# Designing a minibinder against a DUF1284 domain

The binder covers a surface made mostly of loops, where acidic side chains mingle with prolines, histidines and arginines. This surface belongs to a DUF1284 domain-containing protein from candidate division MSBL1, and a 90-residue minibinder lays two helices across it. All structures and binding outcomes here come from computer prediction rather than measurement.

Target sequence: MLELRPHHIFCPFFTDFESPDREEEFQQVTQRLRKKLRGENNLRVKFIKGPDQICKPCTHYDAERDRCDHPRGDEEEVQKWDHNILKGLNLEVGNSKKLTALKELIREKHPLDFCIEKCPYKKADLCEPADSNYL

Starting binder sequence: SILGRIYRKLKIQFIRIIFRYIMKIRKKGIISRETDRDLLKATFDFADNKLEKMSIKKVLETLEEAVKILDRIKKGDMGAIKDFKKLLAQ

Here is the predicted structure of the unmutated complex.
């Protein structure tokens, strides 16, 4: 079972954007994640709160404090983003879903209100939350 | 728009170049994590709030100056940290 924070599960279906403020090692991690989530398999996912295994290799992960310290949005702000994604999917931390069932839920619910109204990546034209190409 | 896409690419490259240089300085042990966060915050604040209000020529001049200041930091001039933040706060 793949246990990740909400935006690491949800956003890979809507964007290939690689932030310029990440190192090559991390970009390989996110590329592998996108490929894994977009593929058809028997994978189950569980939504967790806080830093996950994708966060650990990130330059903006503060290992001493176990939190994101990105200057554009630290752990508290990222947790708000994650919460809004779960709210839009009518899910909660600790919920798990088979990936095929999750994709059907996402097809039903996208674009989320958070993505349209609040997400800085949508505002910057780096993500198209209405696009279903990867579902 | 075409102009909007050009500025978006310019912002991305501005961040990438400065980020890579800051990481080189950090990996050499010359600056602390706290200092690298300060330099990155100044970089993001400029890129997000000021860059698109400038001519492309002025953005490129600012990038060139920022890299020169980072080179001074790499060489051990810690006073240049203040100069970097001042440049990007203009």
């Amino acid at each position: 079972m793949l246990e990740l924070r909400p935006h690491h599960i949800f956003c890979p279906f809507f964007t290939d954007f690689e932030s310029p403020d990440r190192e090559e090692e991390f970009q390989q991690v996110t590329q592998r994640l996108r490929k894994k989530l977009r593929g058809e398999n028997n994978l189950r996912v569980k939504f967790i709160k806080g830093p996950d295994q994708i966060c650990k290799p990130c330059t903006h992960y503060d290992a001493e404090r176990d939190r994101c310290d990105h200057p554009r949005g630290d752990e508290e702000e990222v947790q708000k983003w994650d919460h809004n994604i779960l709210k839009g999917l009518n899910l909660e931390v600790g919920n798990s879903k088979k990936l095929t069932a999750l994709k059907e839920l996402i097809r039903e619910k996208h674009p989320l209100d958070f993505c349209i109204e609040k997400c800085p990546y949508k505002k910057a034209d780096l993500c198209e939350p209405a696009d279903s190409n990867y579902l | 728009s075409i102009l909007g896409r050009i500025y978006r690419k310019l912002k991305i490259q501005f961040i990438r170049i400065i980020f890579r240089y800051i990481m080189k300085i950090r990996k050499k042990g010359i600056i602390s994590r706290e200092t690298d966060r300060d330099l990155l915050k100044a970089t993001f604040d400029f890129a997000d709030n000021k860059l698109e209000k400038m001519s492309i020529k002025k953005v490129l001049e600012t990038l060139e100056e920022a890299v020169k200041i980072l080179d001074r930091i790499k060489k051990g001039d810690m006073g240049a940290i203040k100069d970097f933040k001042k440049l990007l706060a203009q």

The binder's first helix follows the target loop from P20 to E23, while its second crosses the target's T59, H60 and D69 to R72. Each mutant carries one substitution and is compared with the parent, the best design up to that point.

## The P20 loop and nearby R72

Changing F to M at position 19 is computed to be strongly unfavorable. In the parent, the binder's F19 rests against target residues D21, R22, E23 and T59, spanning two loops. With methionine, the binder can no longer be placed with confidence. A flexible chain probably cannot replace the broad, rigid face of the ring.

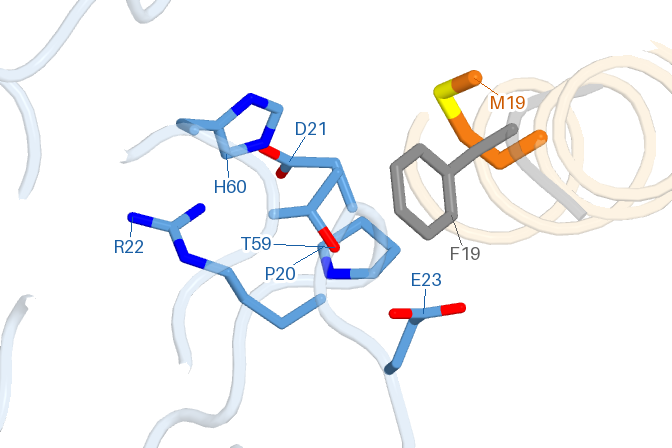
F to M at position 19, overlaid on the parent's pose near target D21, R22, E23 and T59, with the old side chain gray, the new one orange and target residues blue. The close-ups each come from a single predicted structure, whose polar contacts are dashed; the discussion ignores those that don't recur across predictions.

With D to P at position 48, predicted affinity is much lower. The binder's D48, on the second helix, forms a salt bridge with target R72, whereas the mutant has no reliable binding mode. Proline removes the charge and lacks the backbone NH that a helix uses for hydrogen bonding, so either loss could be responsible.

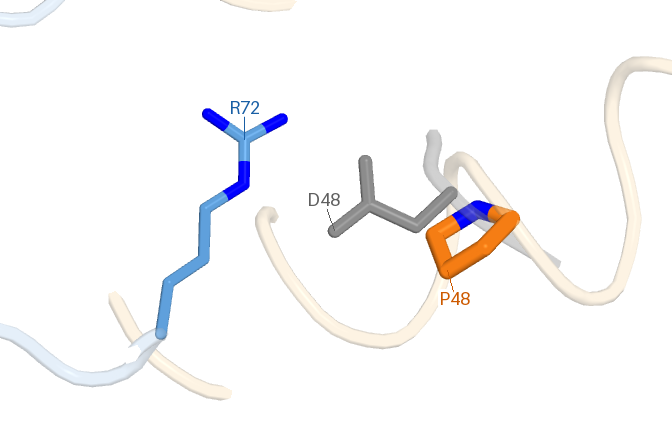
D to P at position 48, overlaid on the parent's pose beside target R72.

Substituting I to F at position 15 sharply decreases predicted affinity. The binder's I15 makes a nonpolar contact with the ring of target P20. Phenylalanine is also hydrophobic, yet the mutant's position on the target becomes uncertain, which suggests that shape matters here.

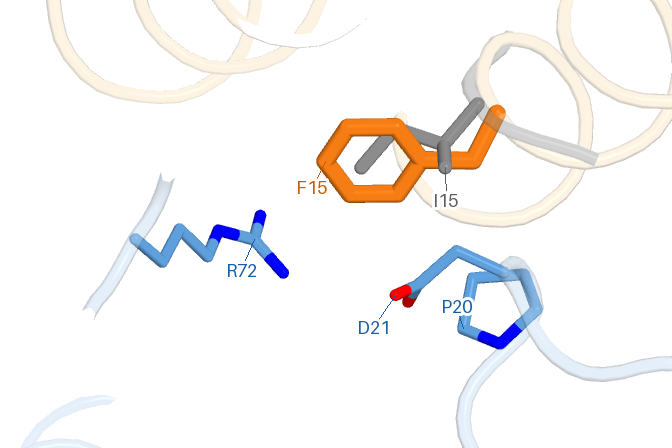
I to F at position 15, overlaid on the parent's pose near target P20, D21 and R72.

The mutant with I to L at position 15 is expected to be a far weaker binder, and it too lacks a dependable fit. Leucine is the same size as isoleucine but branches one carbon farther from the backbone. Together, these mutants suggest that isoleucine's early branch suits the space beside target P20.

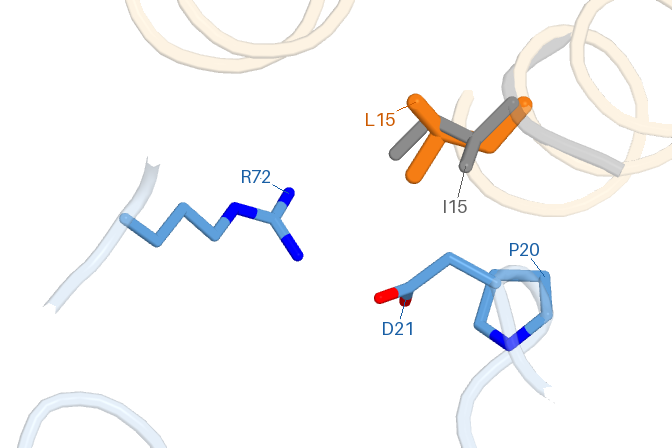
I to L at position 15, overlaid on the parent's pose near target P20, D21 and R72.

## Around T59 and the flanking loops

For R to T at position 26, predicted affinity decreases steeply. The binder's R26, on the first helix, has no lasting contact with the target, but the mutant has no convincing placement. The contacts do not explain this result, although threonine is generally a poorer helix former than arginine.

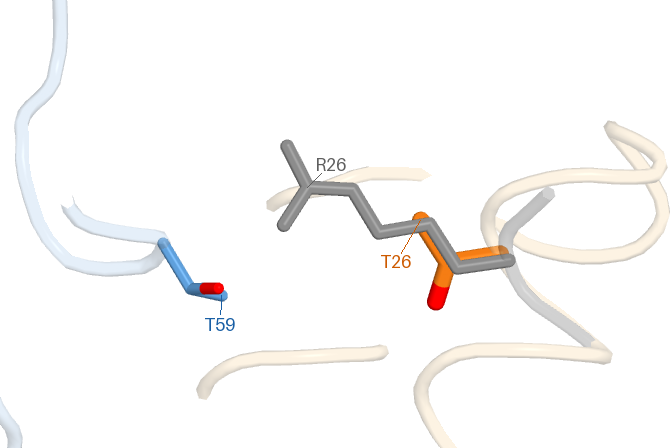
R to T at position 26, overlaid on the parent's pose near target T59.

Changing F to L at position 19 gives much lower predicted affinity. The parent's contacts with target D21 to E23 and T59 give way to an uncertain arrangement. Leucine, like methionine, retains hydrophobicity without the ring, strengthening the inference that this site needs a flat aromatic surface.

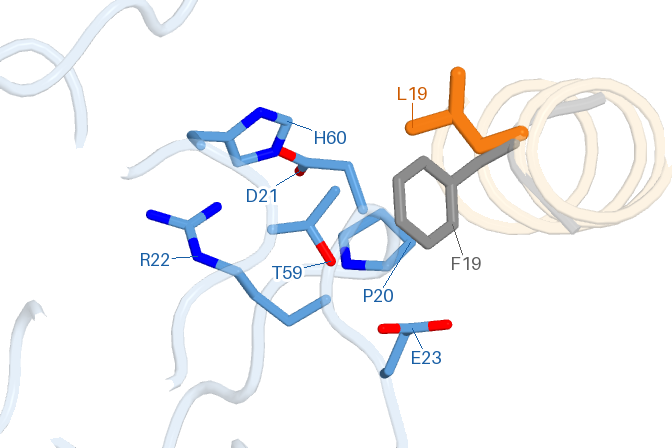
F to L at position 19, overlaid on the parent's pose near target D21, R22, E23 and T59.

## R72 and the patch around D69

D to E at position 48 is computed to be unfavorable. Glutamate keeps the salt bridge to target R72 and also lies against that side chain, while the binder's R37 gains close contact with target D69. These additions do not account for the decline. The longer acid may be more costly to hold in place, a reminder that more contact need not improve a design.

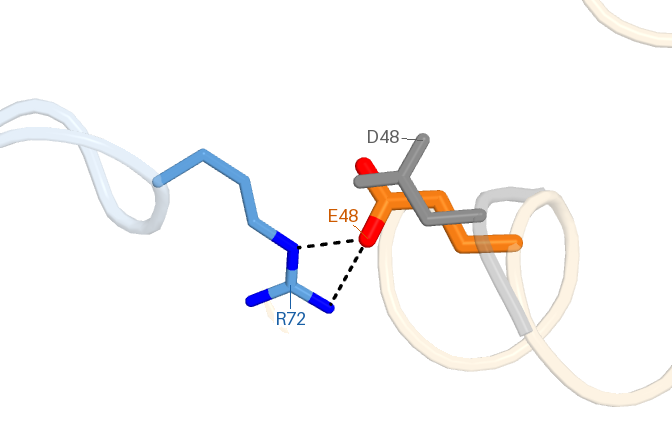
D to E at position 48 beside target R72.

Predicted affinity is far lower with R to D at position 37. From the second helix, the binder's R37 hydrogen bonds to target H60 and forms a salt bridge with D69. No trustworthy complex emerges with aspartate, which is probably too short to replace these interactions and brings a negative charge toward an acidic partner.

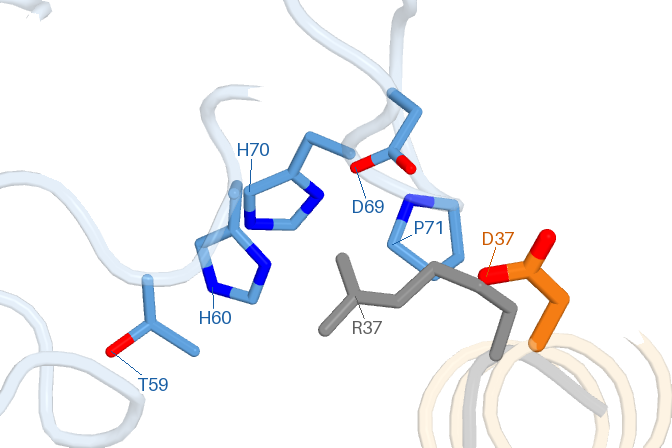
R to D at position 37, overlaid on the parent's pose near target H60, D69 and P71.

Trimming R to A at position 33 is also expected to yield a much weaker binder. One helical turn from R37, the binder's R33 hydrogen bonds to the backbone of target T59 and pairs with D69. Alanine's methyl group can do neither, and the mutant's placement is doubtful. The acidic patch appears to need both arginines.

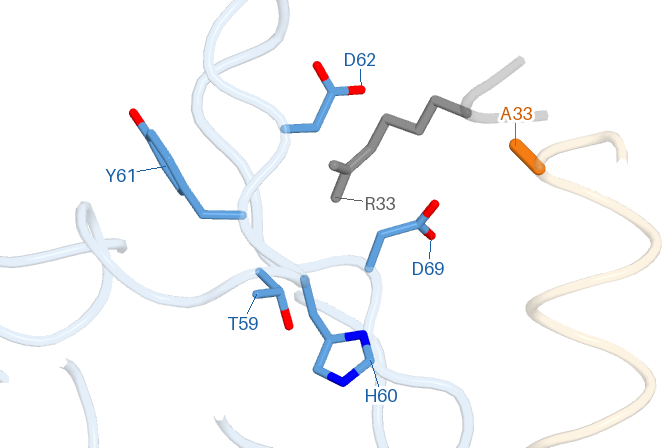
R to A at position 33 near target T59, Y61, D62 and D69.

## The F17 to E24 stretch and the H60 site

With I to W at position 12, predicted affinity increases. The binder's I12 touches only target P20, whereas tryptophan extends across F17, S19 and P20 and hydrogen bonds to the backbone of E18. Its indole offers both a wide nonpolar face and an NH donor, a plausible match for an exposed loop.

Nearby, the binder's R16 gains hydrogen bonds to the backbone of target P20 and R22. The binder's K11 also comes close to the like-charged target R72, a possible cost that does not cancel the benefit. This mutant becomes the parent, and W12 is carried forward.

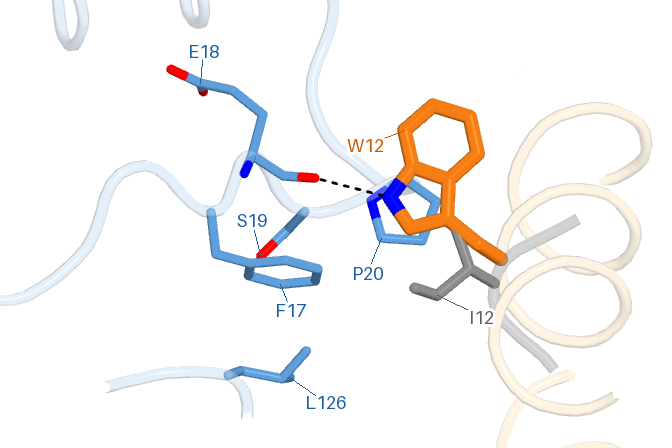
I to W at position 12 beside target F17, E18, S19 and P20.

In the new parent, R to M at position 37 is computed to be highly unfavorable. Methionine is long, but it cannot reproduce arginine's hydrogen bond to target H60 or its salt bridge with D69, and the binder finds no well-defined position. Since this replacement is neutral, charge repulsion is unlikely to be the whole explanation for the aspartate result.

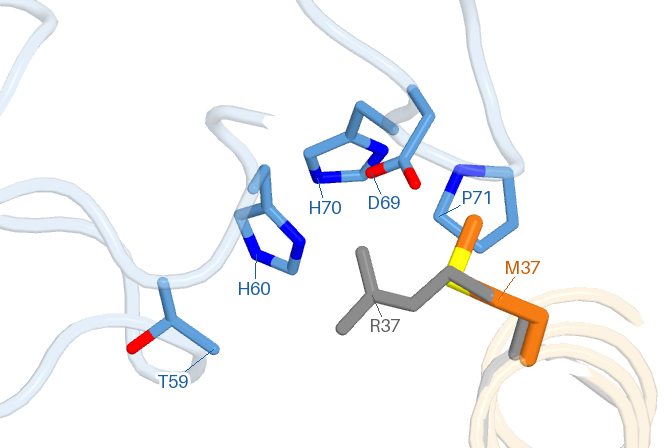
R to M at position 37, overlaid on the parent's pose near target H60, D69 and P71.

Reversing the charge with R to E at position 20 leaves predicted affinity essentially unchanged. In this parent, the binder's R20 and R16 both form salt bridges with target E24. Glutamate makes no persistent target contact, and the R16 bridge disappears too. Pairing with E24 therefore seems to contribute little, perhaps because water competes well for these charges. The parent keeps R20.

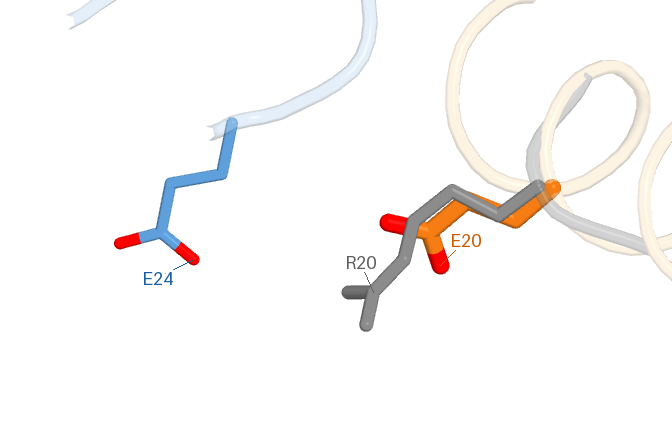
R to E at position 20 near target E24.

The mutant with R to F at position 16 has greatly reduced predicted affinity. Besides pairing with target E24, the binder's R16 lies against P20 and hydrogen bonds to the backbone of P20 and R22. Phenylalanine has no side-chain donors, and the complex becomes uncertain. Because the previous mutant tolerates losing the E24 bridge, the backbone bonds or the fit against P20 probably matter more.

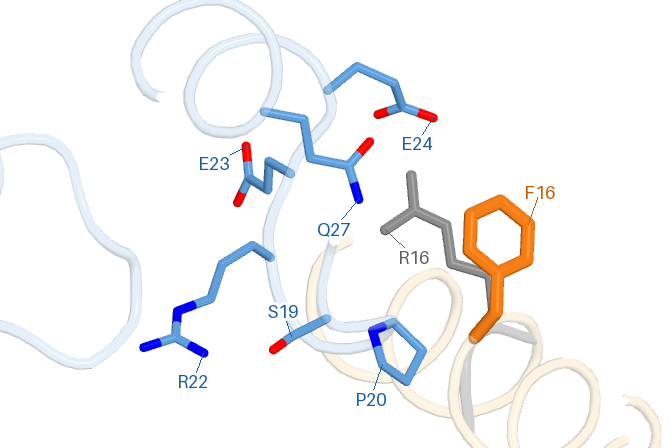
R to F at position 16, overlaid on the parent's pose near target P20, R22 and E24.

## Where the target's loops meet

Adding a hydroxyl through F to Y at position 44 causes a large decrease in predicted affinity. The binder's F44 sits against target D21, H70, P71 and R72. Tyrosine preserves all of this and hydrogen bonds to D21. Elsewhere, the binder's R33 and R37 gain close contact with target D62 and D69, respectively, while its K27 loses a salt bridge with E23. These shifts do not readily explain so large a penalty, though stripping water from the hydroxyl may cost more than its new bond returns.

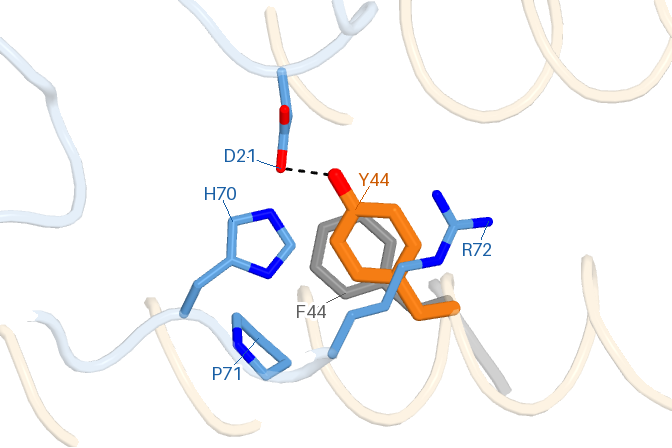
F to Y at position 44 among target D21, H70, P71 and R72.

The corresponding substitution, F to Y at position 19, is expected to make a weaker binder. The ring stays against target D21 to E23 and T59 and adds hydrogen bonds to E23 and T59, while the binder's R16 and R20 lose their bridges to E24. Those bridges seem dispensable, so the hydroxyl itself may fit poorly. The penalty is smaller than those seen with methionine and leucine in the earlier parent, consistent with a need for the ring.

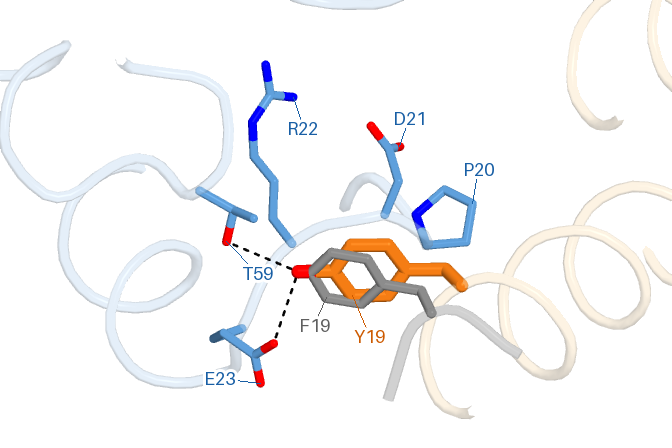
F to Y at position 19 among target D21, R22, E23 and T59.

## The helix over D69 and the groove beside T59

Predicted affinity is higher with D to I at position 38. Neither side chain makes a sustained contact with the target. However, the binder's neighboring R37 gains a hydrogen bond to the backbone of target D69, and its R33 settles against D62. The effect is presumably indirect: removing an acid may free the arginines or steady their helix. This mutant, carrying W12 and I38, becomes the parent.

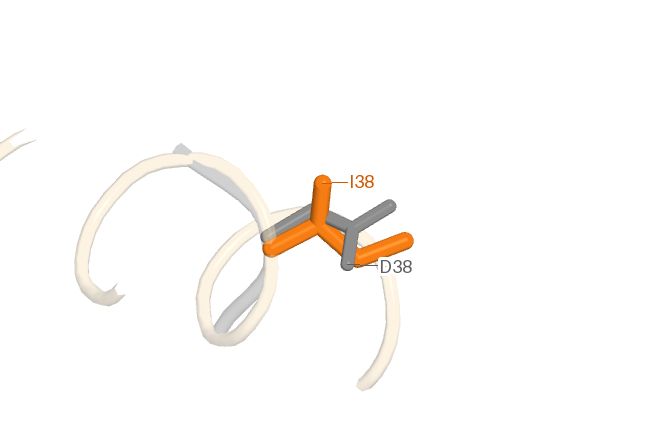
D to I at position 38, with no target residue close enough to be drawn.

Against this parent, R to Y at position 37 is computed to be very unfavorable. The binder's R37 now engages target D69 through its charge, close packing and a backbone hydrogen bond, while still bonding to H60. With tyrosine, no clear binding mode remains. Acidic, nonpolar and aromatic replacements all fare badly, suggesting that the site needs arginine's combination of reach, donors and positive charge.

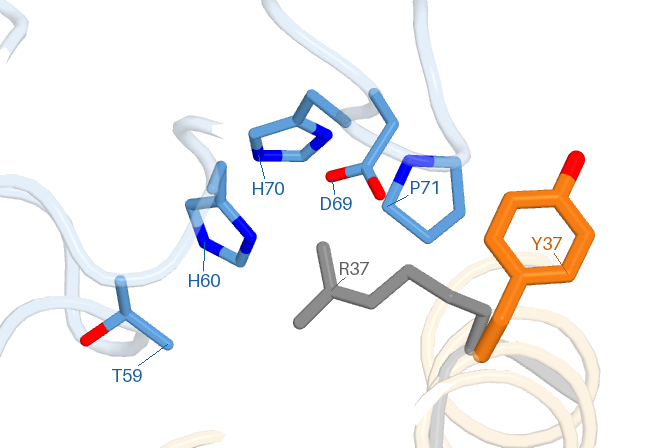
R to Y at position 37, overlaid on the parent's pose near target H60, D69 and P71.

Repeating F to M at position 19 in this parent again lowers predicted affinity drastically. The ring's contacts with target D21 to E23 and T59 are replaced by an unresolved fit. The gains from W12 and I38 apparently cannot compensate for losing it.

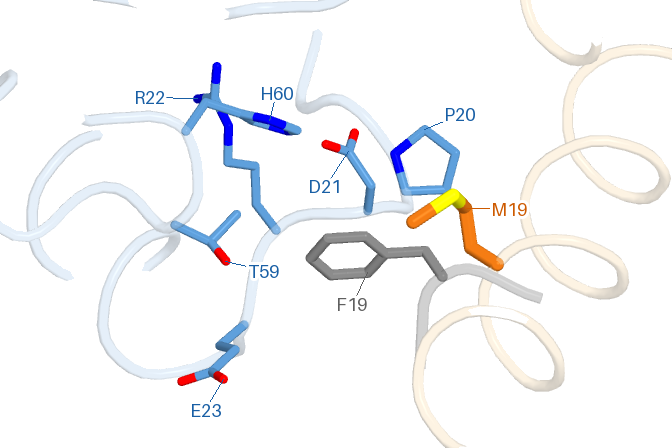
F to M at position 19 near target D21, R22, E23 and T59.

## What this surface asks of a binder

The best design combines I to W at position 12 with D to I at position 38. Its interface is modelled with confidence, and its predicted affinity is higher than that of the starting binder.

Final binder sequence: SILGRIYRKLKWQFIRIIFRYIMKIRKKGIISRETDRILLKATFDFADNKLEKMSIKKVLETLEEAVKILDRIKKGDMGAIKDFKKLLAQ

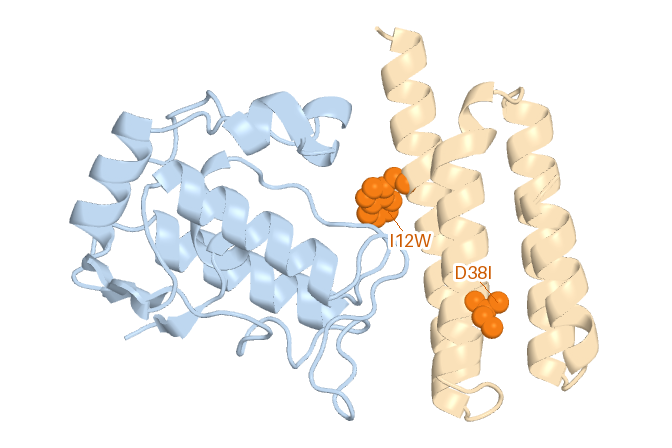
The final complex, with the target pale blue, the binder pale orange and the side chains that differ from the start as orange spheres.

The predictions favor a close fit around target P20, with tryptophan at binder position 12, isoleucine at 15 and arginine at 16 to bond with the loop's backbone. Where the target's loops meet, they favor phenylalanine at binder positions 19 and 44. Target D69 and its neighbors are best served by arginines at binder positions 33 and 37, and target R72 by the short aspartate at 48.

Outside the direct contacts, the predictions prefer isoleucine to aspartate at binder position 38 and arginine to threonine at 26, while position 20 tolerates a charge reversal. They argue against reshaping the binder's I15, removing the ring at 19, adding a hydroxyl at 19 or 44, replacing the arginines at 16, 33 and 37, or putting proline or a longer acid at 48.